# Side-chain changes in a nanobody against a MarR family regulator

The target, a DNA-binding MarR family transcriptional regulator from Cellulomonas: MPTPSLASELRVAVGRASRRIRAERGEAGLPDNQFSVLLWIEKRGPLTPGQLAELERIQPPSMTRTVNCLAEDGLVSKAAHPTDGRAVVVSLTAAGKAEITETRRRRDTWLAVRLENLTADEQAHLAAATEILRRLADS

The starting binder, a 117-residue nanobody: QLQLVESGGGLVQAGGSLRLSCTASGSTLAMGWFRQGPGKEREFVAYITRKKGRIYYADSVKGRFTISRDNAKNTLYLQMNSLKSEDTAVYYCAAEVYIGGLTEEVWGKGTRVTVSS

Here is the predicted structure of the unmutated complex.
């Protein structure tokens, strides 16, 4: 068997870690696709369903259904678009912000417990690696 | 137009309990409680969705307050236990409603809660 490259090992390790972290969900157990929409609105501010569909790389009717589910749950609001009366703008509600905060808290808590089992050197290596991973993802 | 009417506010000693009610004049989506203490901005307290009954609390009230709703009566409740002086505020009921494919936020006039030492 050939020795795995750093690229291959990193891809597998990051993928597994990411999936495990995402398995930790907020009080509501929001599906990943719905939670991702909340995060986009938090990051970019109010967005149209069309913009959300582009960001998530899915078809517009599918995003409309996702937005309507979130609105019926009170996690987002829908207001008239300021310049296009046929379009809507989607924003976070207080409940939507609370779901994001709770999900992040649960994910951070899960990870912090596991980080405590590492040596100080291992924690320092992960801190340095985190900065490198951010640069790689932004390139 | 949807109207929200709060009741149940009053004066209570620290450590005591109160139950707030909010009756909506019609069907709503999610409903919640917000509060505004003296000299403070309005802040989120608790929220409950209509369809799946998902519940969210502010960290400051988690474990002490319980939100619930009765959709048949269009009524929202907030059970407040282990009250502290920092819970003193005007408590507002809020609801989301659909109008023409849009959502609108509707607010009650508020009910005052005072927690004394």
């Amino acid at each position: 068997m050939p020795t795995p490259s750093l690229a291959s090992e990193l891809r597998v390790a990051v993928g597994r870690a990411s999936r495990r972290i995402r398995a930790e969900r907020g009080e509501a157990g929001l599906p990943d696709n719905q939670f991702s929409v909340l995060l986009w609105i938090e990051k970019r501010g109010p967005l149209t369903p069309g913009q959300l569909a582009e960001l998530e790389r899915i078809q517009p009717p599918s995003m409309t259904r996702t937005v309507n589910c979130l609105a019926e749950d009170g996690l987002v609001s829908k207001a008239a678009h300021p310049t296009d009366g046929r379009a809507v703008v989607v924003s976070l509600t207080a409940a939507g912000k609370a779901e994001i905060t709770e999900t992040r808290r649960r994910r951070d808590t899960w990870l912090a417990v596991r980080l405590e089992n590492l040596t100080a050197d291992e924690q320092a290596h992960l801190a340095a690696a985190t900065e490198i991973l951010r640069r790689l993802a932004d390139s | 137009q949807l109207q929200l009417v709060e009741s149940g506010g009053g004066l209570v000693q620290a450590g005591g309990s109160l139950r707030l009610s909010c009756t909506a004049s019609g069907s709503t989506l999610a409903m919640g409680w917000f509060r505004q203490g003296p000299g403070k901005e309005r802040e989120f307290v608790a929220y409950i969705t209509r369809k799946k009954g998902r519940i969210y609390y502010a960290d400051s009230v988690k474990g002490r307050f319980t939100i619930s709703r009765d959709n048949a009566k269009n009524t929202l409740y907030l059970q407040m236990n282990s009250l502290k002086s920092e819970d003193t505020a005007v408590y507002y009921c809020a609801a989301e409603v659909y109008i023409g494919g849009l959502t609108e936020e509707v607010w009650g006039k508020g009910t005052r809660v005072t927690v004394s030492s």

The site combined helices and strands. On the target, one helix presented Glu72 and Asp73, a strand carried Lys78, Ala79 and Ala80, and another helix offered Ala94, Ala95 and Ala98 beside Glu99 and Glu102. Glu27 and Ala28 lay in a nearby loop. Numbering is sequential along each chain, with no antibody scheme.

All structures and outcomes here were computed rather than measured, with binding judged from models of the complex. Each variant was compared with its parent, the best design at that point.

## Tyr98Ser

The binder's Tyr98 only grazed the target's Asn68, Ala71, Glu72 and Lys78. Changing it to serine left predicted affinity about the same, and the parent stayed.

Serine found no lasting partner, while the binder's Thr103 came to rest against the target's Lys78. The ring apparently contributed little in this parent.

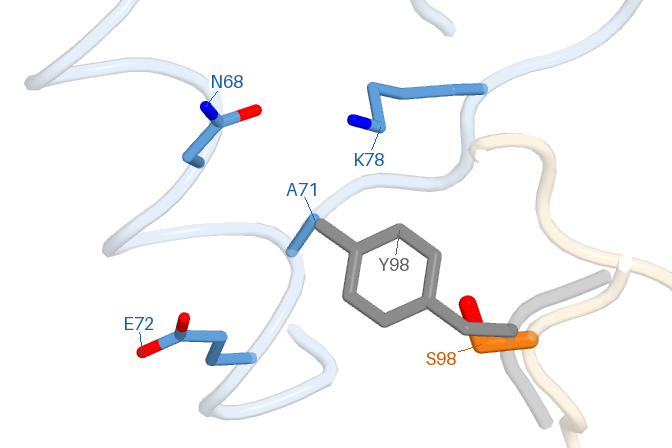
Tyr98Ser, with the old side chain in gray, the new one in orange and the target's Asn68, Ala71, Glu72 and Lys78 in blue. Each close-up shows one of several predicted models, with close polar atoms joined by dashes; the text goes by what most predictions agree on, which may be fewer bonds.

## Thr103Ile

The binder's Thr103 paired backbone to backbone with the target's Lys78 and also hydrogen-bonded to that backbone through its side chain. The isoleucine variant was predicted to bind less strongly and was dropped.

It could not be placed reliably on the target. Isoleucine branches like threonine but has no hydroxyl, so a lost hydrogen bond is a plausible cause.

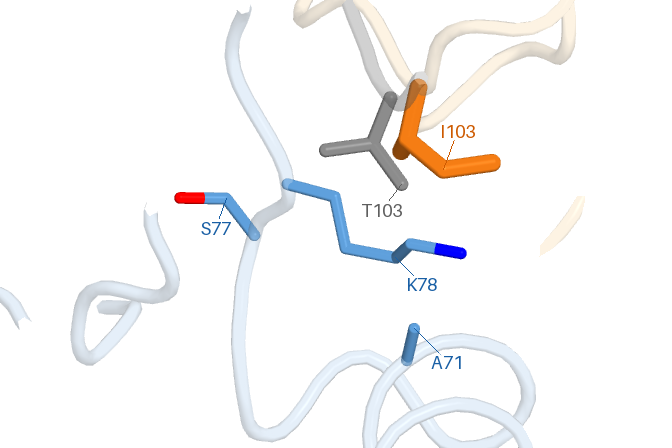
Thr103Ile laid onto the parent's pose, beside the target's Ala71, Ser77 and Lys78.

## Tyr47Phe

Tyr47, in the binder's framework, lay against the target's Gly74 and Ala95. As I read the prediction, phenylalanine made little difference to binding, so tyrosine stayed.

The new ring touched the same residues, suggesting that the hydroxyl was dispensable.

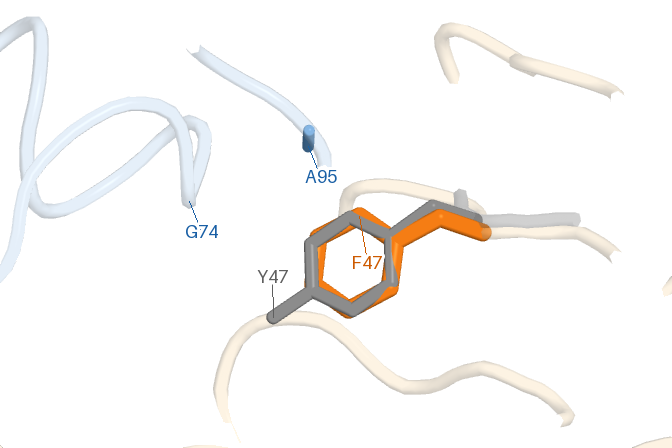
Tyr47Phe with the target's Gly74 and Ala95.

## Leu102Lys

The binder's Leu102 nestled against the target's strand residues Lys78, Ala79, Ala80 and Val88. The computed verdict on lysine was that it destabilized binding, and leucine was retained.

No trustworthy pose emerged. A positive charge probably fitted poorly on a largely nonpolar patch that already included a lysine.

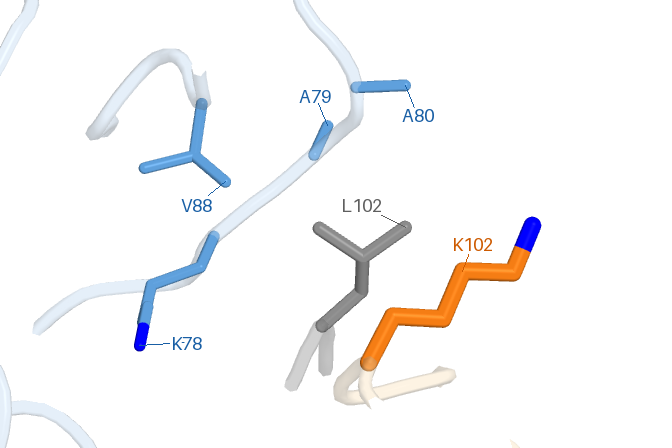
Leu102Lys laid onto the parent's pose, with the target's Lys78, Ala79, Ala80 and Val88.

## Leu102Val

The same binder leucine, covering the target's Lys78 to Ala80 and Val88, was shortened to valine. Predicted affinity trailed that of the parent, which stayed in place.

The variant's placement was uncertain. Being nonpolar was apparently not enough, perhaps because valine lacks leucine's reach and branches closer to the backbone.

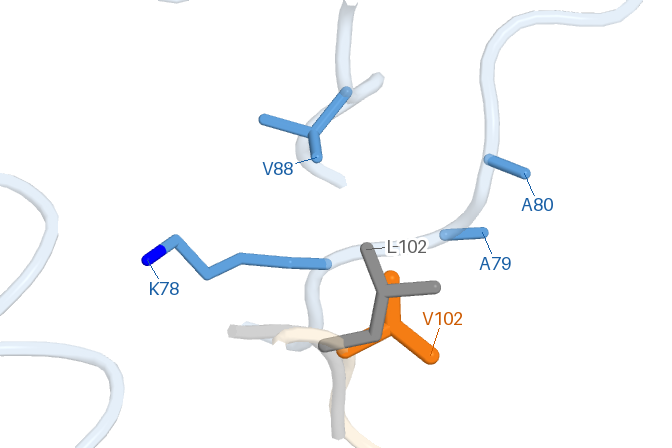
Leu102Val with the target's Lys78, Ala79, Ala80 and Val88.

## Arg50Met

The binder's Arg50 had no consistent contact with the target. With methionine there, the modelled grip was tighter than before, and this variant became the parent.

Methionine made no steady contact either. Elsewhere, the binder's Leu29 now met the target's Glu72, and the binder's Lys52 settled against the target's Asp73 in a salt bridge. The benefit may have been indirect, with the change letting a strongly basic loop sit differently.

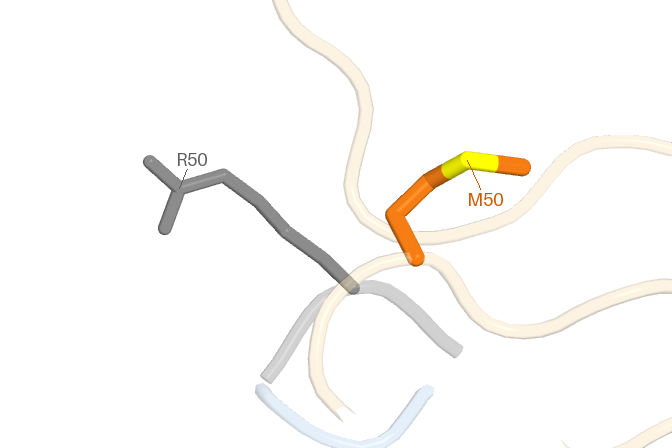
Arg50Met, with no target residue near enough to be drawn.

## Lys51His

The binder's Lys51 formed a salt bridge with the target's Glu72. Substituting histidine brought a loss in predicted affinity, so lysine stayed.

Histidine only brushed the target's Glu72 and Asp73, and the binder's Leu29 lost its contact with that glutamate. Shorter and mostly uncharged, histidine probably could not replace the ion pair.

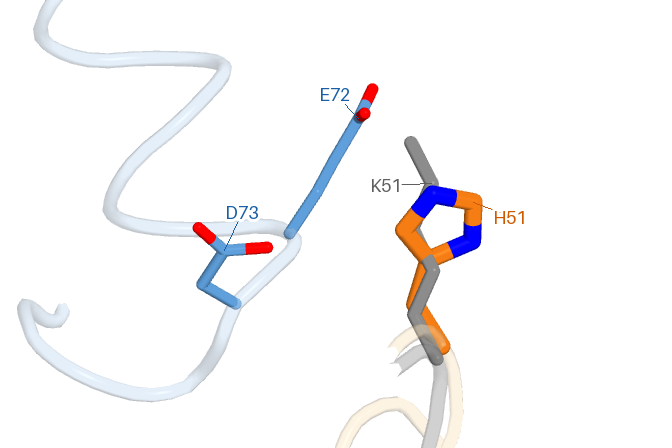
Lys51His with the target's Glu72 and Asp73.

## Arg54Tyr

The binder's Arg54 leaned on the target's Ala28, hydrogen-bonded to its backbone and formed a salt bridge with the target's Asp73. The tyrosine variant was predicted to bind more strongly and became the parent.

Tyrosine gave up those polar links and lay against the target's Glu27 and Ala28. A broad ring may suit this loop better, and the salt bridge may have been expendable because the binder's Lys52 already paired with the same aspartate.

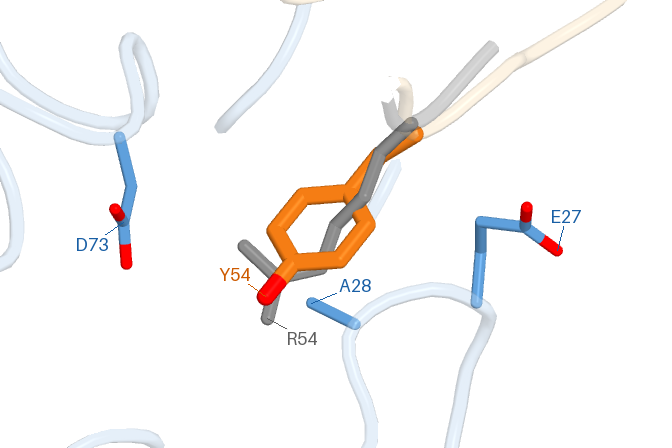
Arg54Tyr with the target's Glu27, Ala28 and Asp73.

## Leu102Glu

In this parent, the binder's Leu102 still covered the target's Lys78, Ala79, Ala80 and Val88. I read glutamate there as a large loss for predicted binding, and it was not kept.

Glutamate touched the target's Ala79 and Ala80 and hydrogen-bonded to the latter's backbone, but let go of Lys78 and Val88. The binder's Gly101 lost its hydrogen bond to the target's Lys78, while the binder's Thr49 met the target's Gly74. The new contacts probably could not repay the lost packing and the cost of drawing a charge out of water.

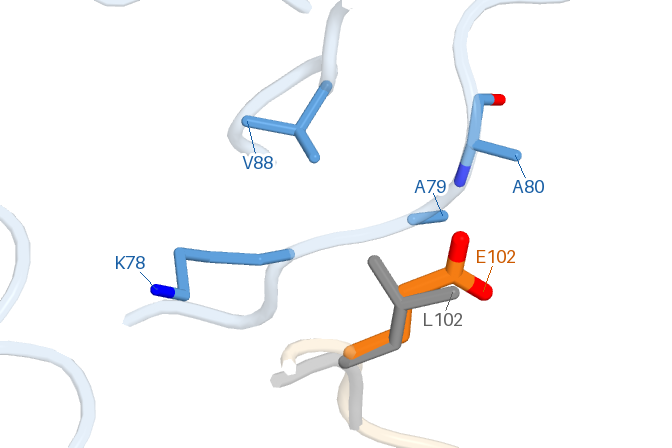
Leu102Glu with the target's Lys78, Ala79, Ala80 and Val88.

## Glu105Gln

The binder's Glu105 had no regular partner on the target. Its neutral counterpart, glutamine, was computed to stabilize binding and was carried forward.

Glutamine found no partner either, and the binder's Tyr47 and Gly101 lost their respective links to the target's Ala95 and Lys78. The contacts do not explain the gain, although removing a negative charge might help against an acidic site.

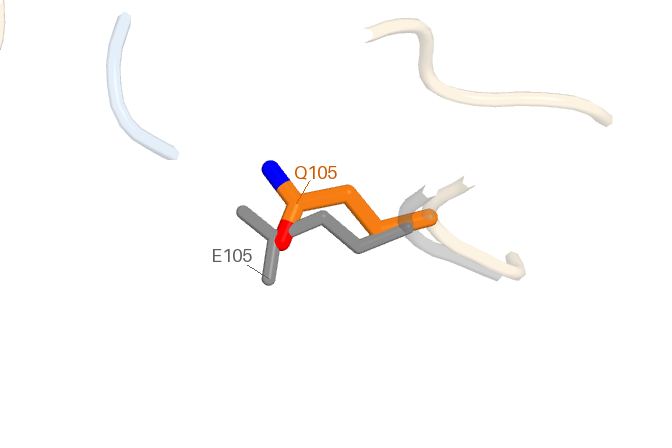
Glu105Gln, with no target residue close enough to show.

## Ile99Val

Ile99, in the binder's third antigen-binding loop, made no sustained contact with the target. Predicted affinity with valine roughly equalled that of the parent, which was retained.

Valine did not engage the target either, so trimming a carbon here presumably cost little.

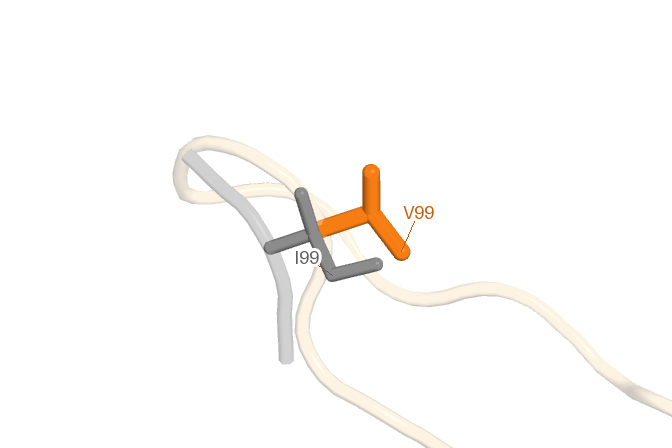
Ile99Val, with no target residue within drawing range.

## Lys52Arg

The binder's Lys52 rested against the target's Asp73 and formed a salt bridge with it. With arginine, the modelled grip was neither clearly tighter nor looser, and lysine stayed.

Arginine reproduced the packing and the salt bridge, suggesting that either long, positive side chain could serve.

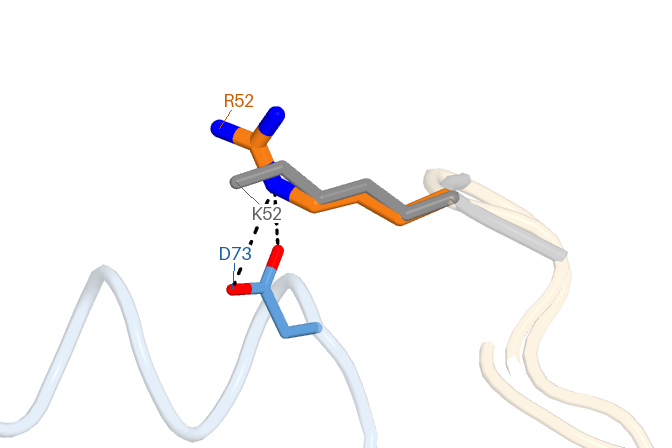
Lys52Arg with the target's Asp73.

## Tyr56Arg

The binder's Tyr56 lay across the target's Glu27, Ala95, Ala98 and Glu99, with a hydrogen bond to the last. Changing it to arginine caused a large loss in predicted affinity, and the parent stood.

The variant had no dependable pose to inspect. Despite the nearby glutamates, a flexible positive side chain probably could not replace a ring lying on the helix's alanines.

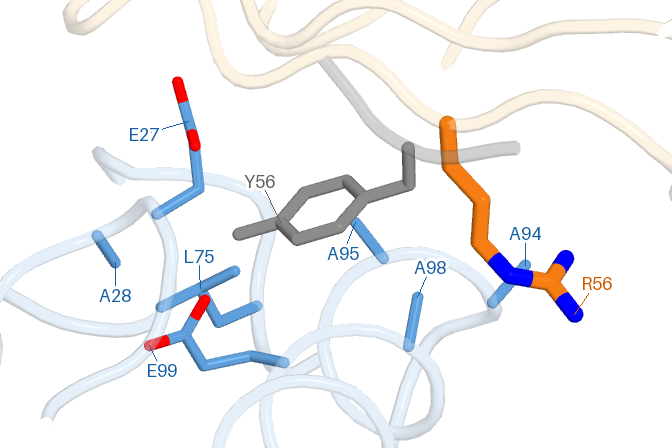
Tyr56Arg with target residues including Glu27, Ala95, Ala98 and Glu99.

## Tyr54Lys

The binder's Tyr54 sat against the target's Glu27 and Ala28. The lysine variant was expected to bind less strongly and was set aside.

Lysine touched the same residues, but the backbone of the binder's Ile55 lost its hydrogen bond to the target's Glu27. The binder's Tyr56 and Gly101 gained contacts with the target's Leu75 and Lys78, respectively, without making up the difference. With tyrosine ahead of both arginine and lysine, this position seemed to favor a ring over a positive charge.

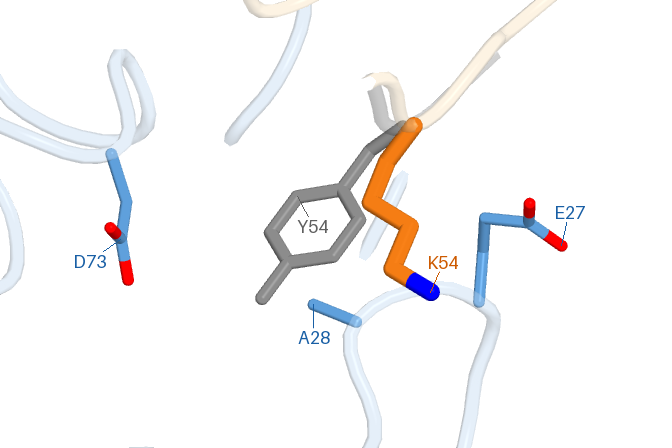
Tyr54Lys with the target's Glu27, Ala28 and Asp73.

## Tyr56Leu

The binder's Tyr56, spanning the target's Glu27, Ala95, Ala98 and Glu99, was changed to leucine. The computed verdict was strongly destabilizing for binding, so tyrosine remained.

The model did not settle on a convincing pose. Leucine is nonpolar but, like arginine, lacks the aromatic face and the hydroxyl, either or both of which may have mattered.

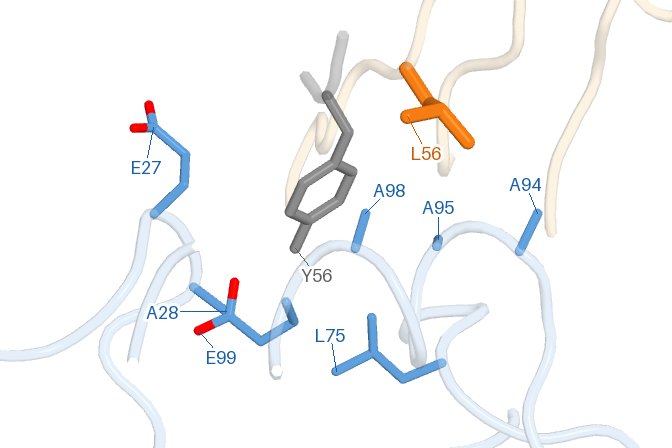
Tyr56Leu with target residues including Glu27, Ala95, Ala98 and Glu99.

## Lys52Ser

The binder's Lys52, salt-bridged to the target's Asp73, was shortened to serine. The way I read the prediction, this was a loss for binding, and lysine was kept.

Serine hydrogen-bonded to the same aspartate, and the binder's Gly101 regained its bond to the target's Lys78. Since arginine had been tolerated, the missing charge or reach was the likely cause.

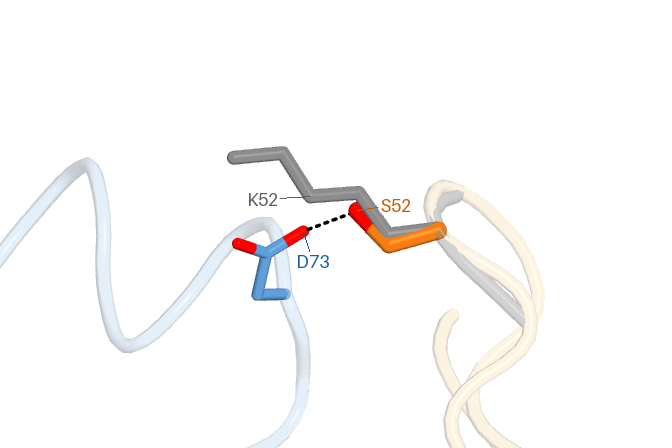
Lys52Ser with the target's Asp73.

## The final design

The best design carried Arg50Met, Arg54Tyr and Glu105Gln, and its predicted binding was far better than that of the start.

Its sequence: QLQLVESGGGLVQAGGSLRLSCTASGSTLAMGWFRQGPGKEREFVAYITMKKGYIYYADSVKGRFTISRDNAKNTLYLQMNSLKSEDTAVYYCAAEVYIGGLTEQVWGKGTRVTVSS

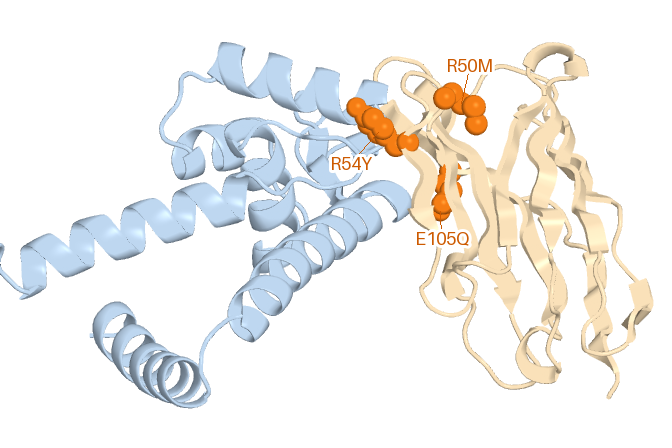
The final complex, with the target in pale blue, the binder in pale orange and the side chains from Arg50Met, Arg54Tyr and Glu105Gln as orange spheres.

## What this target wants from a binder

The predictions favored tyrosine at binder position 56, across the target's alanine-rich helix, and at 54, against the loop at Glu27 and Ala28. Along the target's Lys78 strand, they favored the binder's Leu102 for nonpolar reach and Thr103 for hydrogen bonding. The target's Glu72 and Asp73 were best met by long, positive side chains: lysine at binder position 51, and lysine or arginine at 52.

Away from direct contact, the models preferred uncharged methionine at binder position 50 and glutamine at 105, for unclear reasons. Positions 47, 98 and 99 tolerated the changes tried.

On the binder, the predictions argued most strongly against arginine or leucine at 56 and glutamate at 102. They also disfavored lysine or valine at 102, isoleucine at 103, a positive side chain at 54, and giving up the salt bridge at 51 or 52.